The starting design is a nanobody that sits against the helices of a bacterial PIN domain protein, with CDR2 supplying most of the packing.

Target: MKVLVDTNIVLDLLTDRLPFSKAARKIFATAEQWKMDLFITASSVTDIFYIVRKHTDRKKAEEILVQLLDIVKIIEVTGKDIKKALTLDFNDFEDALQARCAKKRKLDFIITRNKKDFAKSSIKAISPDELLKKLA

Starting nanobody: EVQLAESGGGLVEPGGSLRLSCAASGRTVDIIKMGWGRQAPGKQRELVATIIIGDVTTYVDSVKGRFTISRDNAKNTVYLQMNSLKPEDTAVYYCNALDRTSVGSKRESWGQGTQVTVSS

Backbone model:
């Protein structure tokens, strides 16, 4: 199973956003056990770094990224991806870009707490709890 | 390179508890995963608990609900709280770390081990 993890799910884990961090930990535990492949976009990586650095410092944020990238795979973001994302009728450009990248890599699902934000995605969005039920 | 030092093993009755500690030293900034393995007499070593970024933990089924791995990043120390111990848990327990070398490959390190004996 190959899934795109919404930037917010990664931040739930890395910044311990209760109550959401519990489900995020379980998702990452199943990936660590090789039951699925987790993907994030290259643009998500920069967003994650920015937020984590604000919670810590630059050096610690870099260490956290090295560890994160051992667990998740990066989807490249090209100029073509950006242009295609702008043609999608999403309310949030970043969500459109994630949906575009998930389609490009033919992923099975997008994992997000905000399924409505991905209603127009051709790749189905499911919640963390829905994903965990599928893996049980 | 990473050096690992375990402590906290001993003799305990069935149903008892022990807390193992593992202090990591050396080049600890490159560690991506830590954990505990065990080797019972006549058996192969098995990983029983792991911890990675975000305090994501995994356990083998035989210890789920009884063992808890945790860490203190400030001390570069990983703990294994072992509750409801059974004779089957008797083994040498080894601290485990996975790190990345300067050329990007993964390197696994093991400590010297600490004996846990569960018997009446």
């Amino acid at each position: 199973m190959k899934v795109l993890v919404d930037t917010n799910i990664v931040l739930d884990l890395l910044t311990d956003r209760l109550p959401f961090s519990k489900a995020a930990r379980k998702i990452f535990a199943t990936a660590e056990q090789w039951k699925m492949d987790l993907f994030i976009t290259a643009s998500s990586v920069t967003d994650i770094f920015y937020i984590v650095r604000k919670h810590t410092d630059r050096k610690k944020a870099e260490e956290i990224l090295v560890q994160l990238l051992d667990i998740v795979k990066i989807i490249e973001v090209t100029g073509k991806d950006i242009k295609k994302a702008l043609t999608l009728d999403f309310n949030d450009f970043e969500d459109a870009l994630q949906a575009r990248c998930a389609k490009k890599r033919k992923l099975d699902f997008i994992i997000t707490r905000n399924k409505k934000d991905f209603a127009k995605s051709s790749i189905k969005a499911i919640s963390p709890d829905e994903l965990l039920k599928k893996l049980a | 390179e990473v050096q690992l030092a375990e402590s906290g093993g001993g003799l305990v009755e069935p149903g008892g508890s022990l807390r193992l500690s593992c202090a990591a030293s050396g080049r600890t900034v490159d560690i991506i995963k830590m954990g505990w393995g065990r080797q019972a007499p006549g058996k192969q070593r098995e990983l029983v608990a792991t911890i990675i970024i975000g305090d994501v933990t995994t356990y083998v089924d035989s210890v789920k609900g009884r063992f808890t791995i945790s860490r203190d990043n400030a001390k570069n120390t990983v703990y294994l709280q072992m509750n409801s111990l059974k004779p089957e848990d008797t083994a040498v327990y080894y601290c485990n770390a996975l790190d990345r070398t300067s050329v990007g490959s993964k390197r696994e390190s093991w400590g010297q081990g600490t004996q846990v004996t569960v018997s009446s």

Numbering runs sequentially along each chain, not by an antibody scheme. The binder's Ile52, Ile53 and Val56 cover a largely nonpolar patch that includes target Leu13, Leu14, Phe28 and Ile71. Binder Lys33 pairs with target Glu32, and binder Arg100 and Lys106 with target Asp70.

Every structure and outcome here comes from prediction, and nothing has been measured. In each round, a script edits the incumbent, the best design so far. Edited residues are always the binder's, and the partners they touch are the target's.

## Round 1: CDR2

Aspartate 55 goes to leucine, valine 56 to tryptophan and threonine 58 to methionine. Asp55 grazes Arg25, Val56 lies against Leu13, Arg25, Phe28 and Ala29, and Thr58 meets Ala29, Glu32 and Gln33. The modelled interface deteriorates sharply, leaving no reliable pose. The larger side chains may crowd the helix.

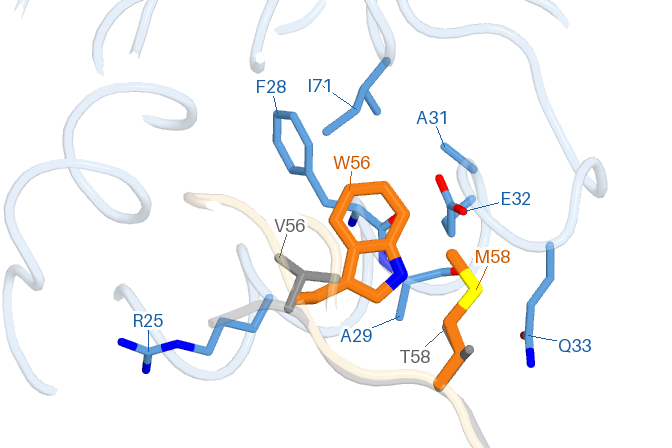
Valine 56 to tryptophan and threonine 58 to methionine on the earlier pose, old side chains gray and new orange, with target residues including Phe28 and Glu32 blue. In every panel, a dashed line is a polar contact in that particular model; the text follows the consensus of the predictions, so the two can differ.

## Round 2: CDR2

Isoleucine 53, nestled against Leu14, Ile64 and Gln67, changes to threonine. The interface deteriorates badly, and the binder's placement becomes uncertain. A hydroxyl probably suits these greasy surroundings poorly.

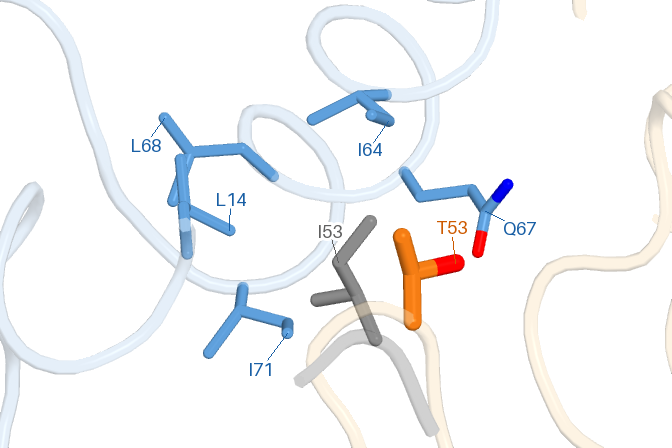
Isoleucine 53 to threonine, overlaid near target Leu14, Ile64 and Gln67.

## Round 3: All three loops

The edits are lysine 33 to arginine, aspartate 55 to glycine and lysine 106 to arginine. The lysines pair with Glu32 and Asp70 respectively, while Asp55 skims Arg25. A steep deterioration follows, with no dependable pose. Both positive charges survive, so arginine's shape or the loss of Asp55 may be responsible.

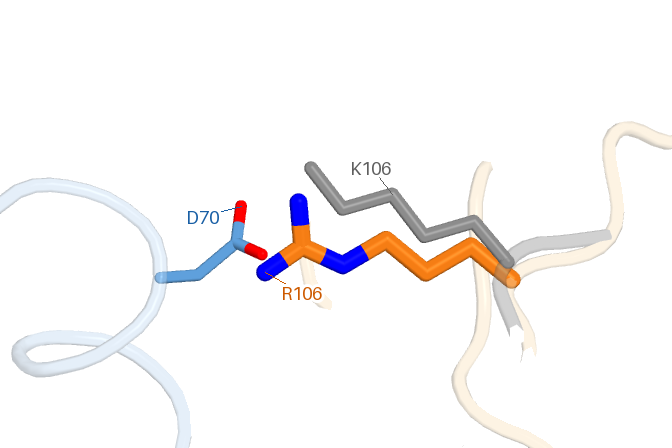
Lysine 106 to arginine, overlaid near target Asp70.

## Round 4: All three loops

Isoleucine 32 goes to threonine, isoleucine 53 to valine and serine 102 to glycine. Ile32 rests on Asp70 and Ile53 on Leu14, Ile64 and Gln67, while Ser102 has no regular partner. The modelled interface holds about level, and the incumbent stays. Thr32 touches Gln67 and hydrogen-bonds to Asp70, while Val53 keeps only Gln67. The new bond may offset the lost packing.

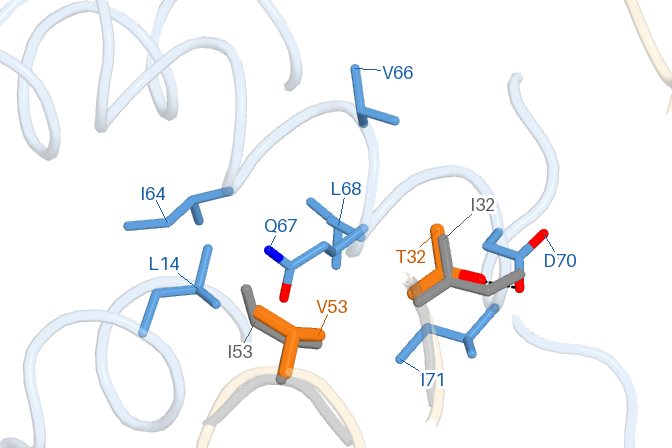
Isoleucine 53 to valine and isoleucine 32 to threonine, with target Leu14, Gln67 and Asp70.

## Round 5: All three loops

Valine 29 changes to leucine, glycine 54 to leucine and arginine 100 to phenylalanine. Val29 touches Glu63, Gly54's backbone hydrogen-bonds to Arg25, and Arg100 pairs with Asp70. The interface deteriorates severely, and no clear placement emerges. One possible cause is that leucine overfills position 54.

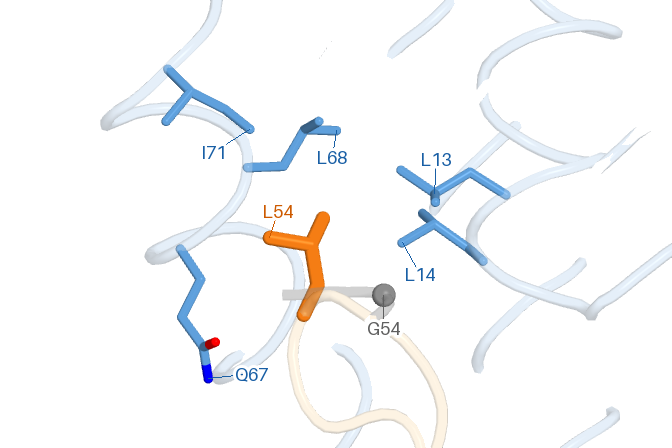
Glycine 54 to leucine, among target Leu13, Leu14 and Leu68.

## Round 6: CDR2

Threonine 58, which lies along Ala29, Glu32 and Gln33, goes to isoleucine. This alone makes the interface deteriorate greatly, with no trustworthy pose. That partly polar edge may prefer a small, hydroxyl-bearing side chain.

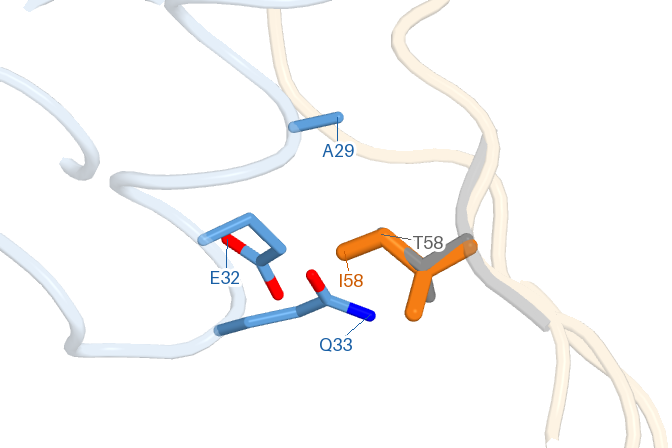
Threonine 58 to isoleucine, overlaid near target Ala29, Glu32 and Gln33.

## Round 7: CDR2

Isoleucine 52 to serine replaces a residue pressed against Glu32 and Ile71. The modelled interface deteriorates heavily, and the pose is unresolved. Serine is probably too short and polar to cover target Ile71.

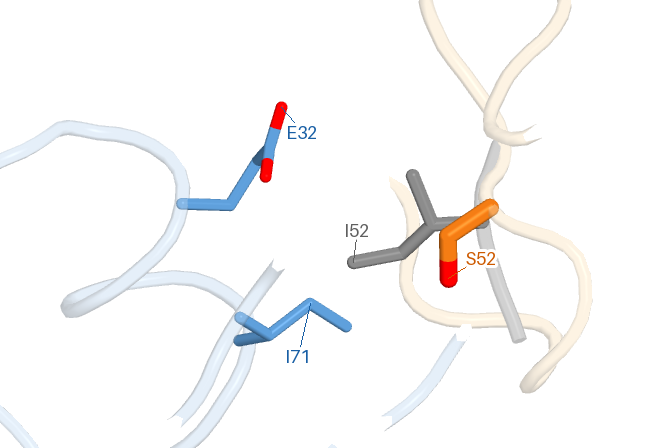
Isoleucine 52 to serine, overlaid near target Glu32 and Ile71.

## Round 8: CDR3

Arginine 100, salt-bridged to Asp70, changes to histidine. The interface improves, making this the incumbent. His100 lies against Gln67 and Asp70, hydrogen-bonding to both, in Gln67's case through backbone. In CDR1, binder Arg27 and Asp30 gain salt bridges to target Glu63 and Lys60, and binder Ile31 also meets Lys60, though binder Ile53 loses target Ile64. The shorter side chain may let the loops settle differently.

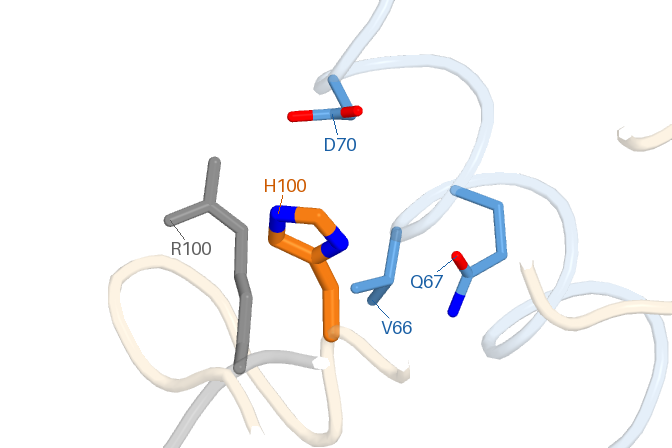
Arginine 100 to histidine, with target Val66, Gln67 and Asp70.

## Round 9: CDR1 and CDR3

Arginine 27 goes to tyrosine, leucine 98 to tryptophan and aspartate 99 to asparagine. Arg27 pairs with Glu63, and the other two brush Gln67. The result is a large deterioration. None of the replacements finds a lasting partner, and binder Asp30 and Ile31 lose target Lys60, suggesting that CDR1 loosens.

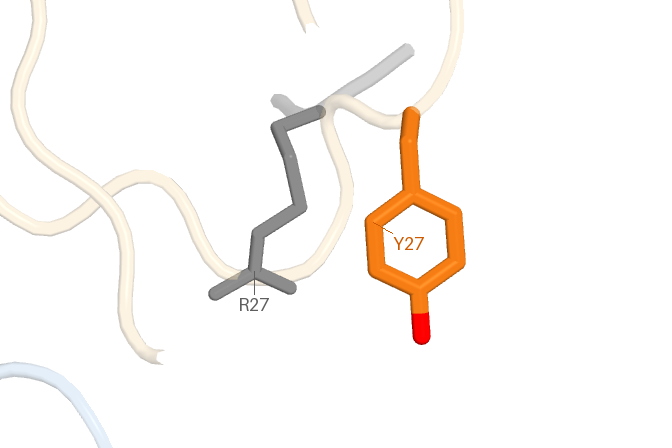
Arginine 27 to tyrosine, with the old binder overlaid on the new pose and no target residue near enough to draw.

## Round 10: CDR2 and CDR3

This round takes glycine 54 to threonine, threonine 58 to aspartate and leucine 98 to glutamate. Gly54 bonds to Arg25, Thr58 meets Ala29, Glu32 and Gln33, and Leu98 grazes Gln67. The interface deteriorates sharply, without a credible pose. Crowding at 54 or repulsion between binder Asp58 and target Glu32 could explain it.

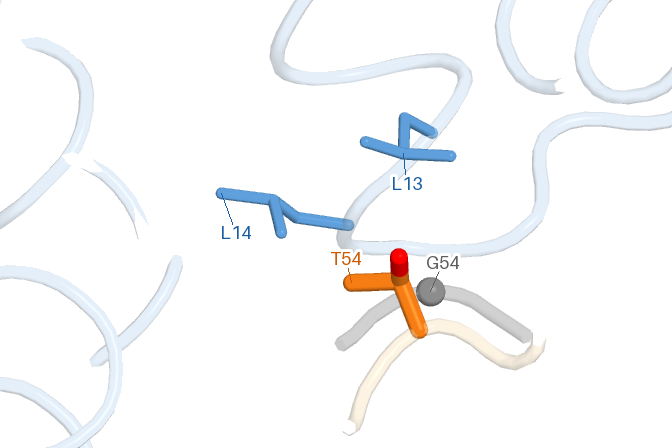
Glycine 54 to threonine, overlaid near target Leu13 and Leu14.

## Round 11: All three loops

Isoleucine 32 changes to leucine, valine 56 to phenylalanine and serine 102 to glutamine. Ile32 skims Gln67, Ser102 skims Val66, and Val56 sits among Leu13, Arg25, Phe28 and Ala29. The interface deteriorates badly, leaving the placement uncertain. As with tryptophan, a ring may be too bulky at 56.

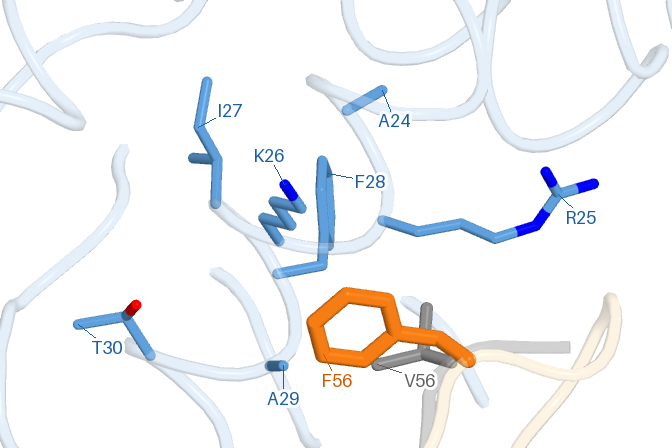
Valine 56 to phenylalanine, overlaid near target Arg25, Phe28 and Ala29.

## Round 12: All three loops

Aspartate 30 goes to glutamine, threonine 50 to glutamate and serine 102 to tyrosine. Asp30 pairs with Lys60, Thr50 has no regular partner, and Ser102 brushes Val66. Deterioration is severe, and no reliable pose remains. A new acid near target Glu32 may contribute, but the cause is unresolved.

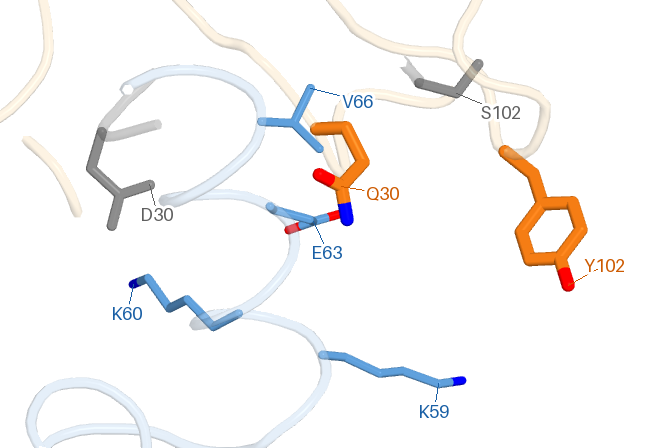
Aspartate 30 to glutamine and serine 102 to tyrosine, overlaid near target Lys60 and Val66.

## Round 13: CDR1 and CDR2

The edits are arginine 27 to serine, glycine 54 to glutamate and threonine 57 to histidine. Arg27 pairs with Glu63, Gly54 bonds to Arg25, and Thr57 grazes Ala29. The interface deteriorates greatly, with no settled pose. Glutamate may put too much bulk and charge beside target Leu13.

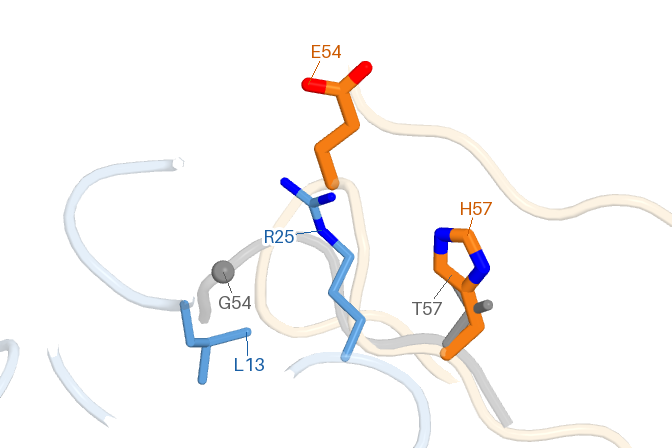
Glycine 54 to glutamate and threonine 57 to histidine, overlaid near target Leu13 and Arg25.

## Round 14: All three loops

Isoleucine 32 goes to leucine, glycine 54 to alanine and threonine 101 to valine. Ile32 brushes Gln67, Gly54 bonds to Arg25, and Thr101 lacks a steady partner. The modelled interface improves, and all three edits carry forward. Ala54 keeps the backbone bond and picks up target Leu13, which binder Val56 loses. Contacts at 32 and 101 are unchanged, so a well-fitting methyl is a plausible explanation, though untested alone.

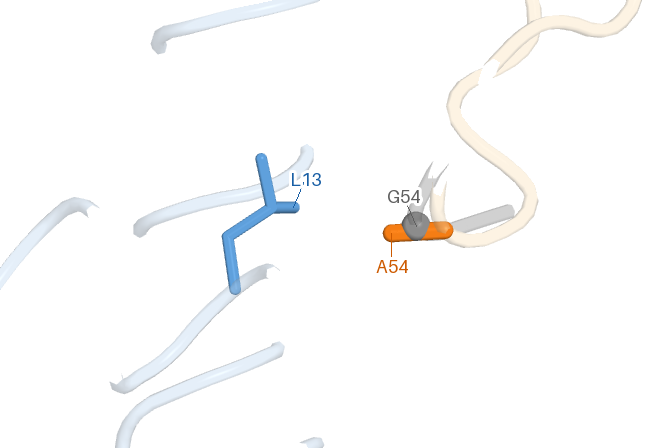
Glycine 54 to alanine, beside target Leu13.

## Round 15: CDR1 and CDR3

Valine 29 changes to serine, aspartate 30 to serine and leucine 98 to valine. Only Asp30 currently has a steady partner, Lys60. The interface improves, and this variant becomes the incumbent. That salt bridge disappears, Ser29 grazes Glu63, and Ser30 and Val98 make no lasting contact. Binder Leu32 now rests on target Val66, Gln67 and Asp70, while binder Ile31 loses its packing on Lys60 and Glu63, and binder His100 on Asp70. Seating Leu32 may outweigh those losses.

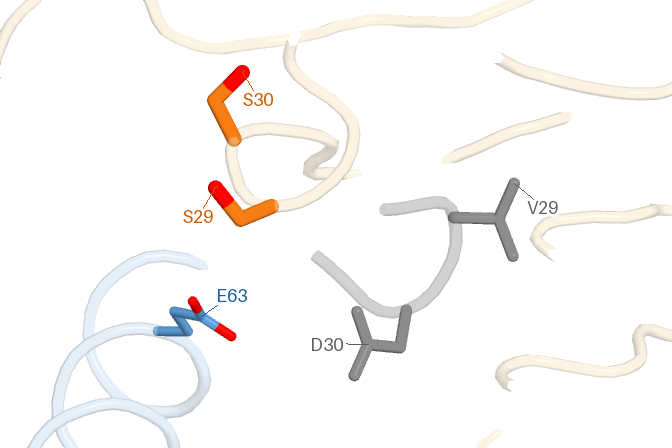
Aspartate 30 to serine and valine 29 to serine near target Glu63, with the old binder overlaid on the new pose.

## Round 16: CDR2

Threonine 50 goes to asparagine, isoleucine 52 to arginine and tyrosine 59 to histidine. Thr50 skims Glu32, Ile52 covers Glu32 and Ile71, and Tyr59 skims Gln33. The interface deteriorates steeply. Yet Asn50 hydrogen-bonds to Glu32, Arg52 bridges Glu32 and Asp70 while retaining Ile71, and His59 still skims Gln33. Binder Ile53 loses target Leu68 and Ile71, packing that may matter more than the added polar bonds.

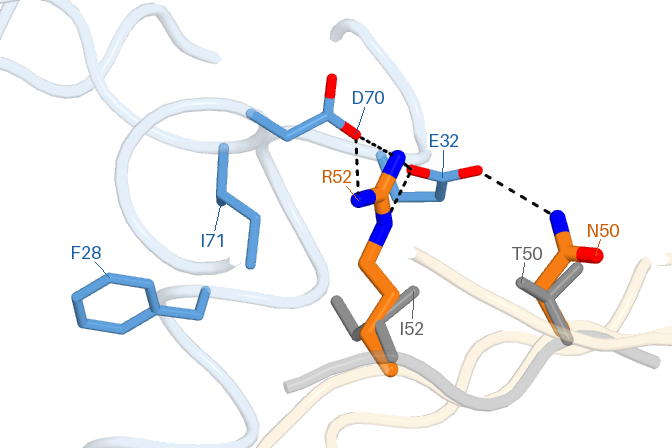
Isoleucine 52 to arginine and threonine 50 to asparagine, with target Glu32, Asp70 and Ile71.

## Round 17: All three loops

Serine 29 changes to isoleucine, aspartate 55 to serine and lysine 106 to arginine. Ser29 brushes Glu63, Asp55 brushes Arg25, and Lys106 pairs with Asp70. A large deterioration results. Ser55 still grazes Arg25, but Ile29 and Arg106 lack steady partners. Binder Leu32 comes unseated, although binder Ile31 and His100 gain bonds to target Gln67 and Asp70. The lost packing, salt bridge or aspartate could each contribute.

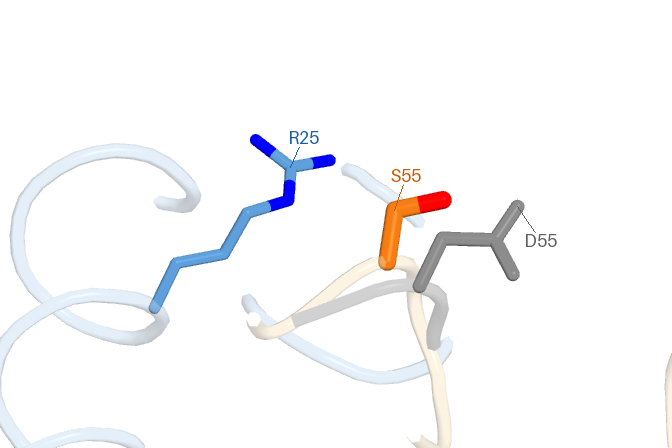
Aspartate 55 to serine, beside target Arg25.

## Round 18: CDR2

Aspartate 55, in light contact with Arg25, goes to glycine. The modelled interface deteriorates sharply, and Gly55 has no lasting contact. So faint a touch hardly explains the result. Aspartate may shape the loop or attract target Arg25 from a distance.

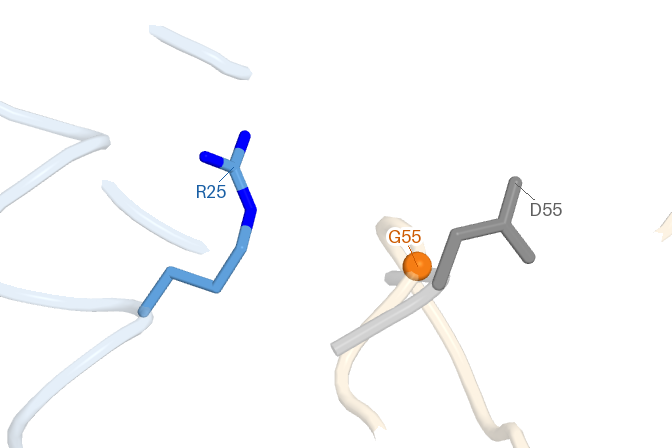
Aspartate 55 to glycine, beside target Arg25.

## What this target wants

The best design comes from round 15 and carries the edits of rounds 8, 14 and 15. Its modelled interface is greatly improved over the start, though predicted with only moderate confidence.

Final nanobody: EVQLAESGGGLVEPGGSLRLSCAASGRTSSILKMGWGRQAPGKQRELVATIIIADVTTYVDSVKGRFTISRDNAKNTVYLQMNSLKPEDTAVYYCNAVDHVSVGSKRESWGQGTQVTVSS

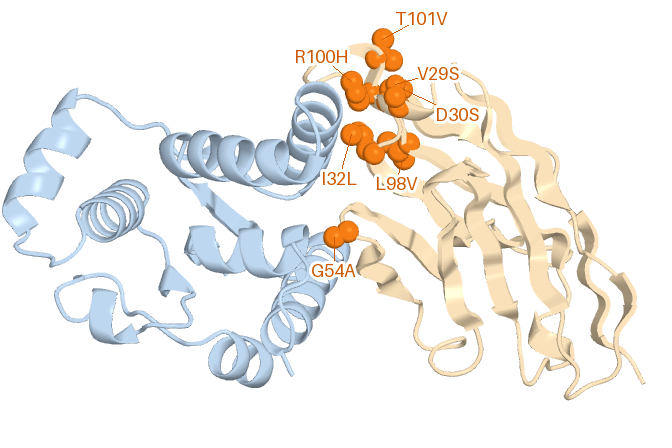
The final complex, with the target pale blue, the binder pale orange and side chains that differ from the start as orange spheres.

The predictions favor a compact, mostly nonpolar CDR2. Binder Ile52 and Ile53 together cover target Leu14, Leu68 and Ile71, a small Ala54 meets target Leu13, and binder Val56 fits against target Phe28 and Ala29. Single edits also support keeping the binder's polar Asp55 and Thr58.

Around that core, the favored binder has leucine at 32 and histidine at 100 against the target's Val66 helix, with lysines at 33 and 106 serving target Glu32 and Asp70.

The predictions discourage polar residues at binder positions 52 and 53 and, on the weaker evidence of combined edits, anything larger than alanine at 54, aromatic rings at 56 and arginine at 106. They give no support to trading nonpolar packing for extra salt bridges.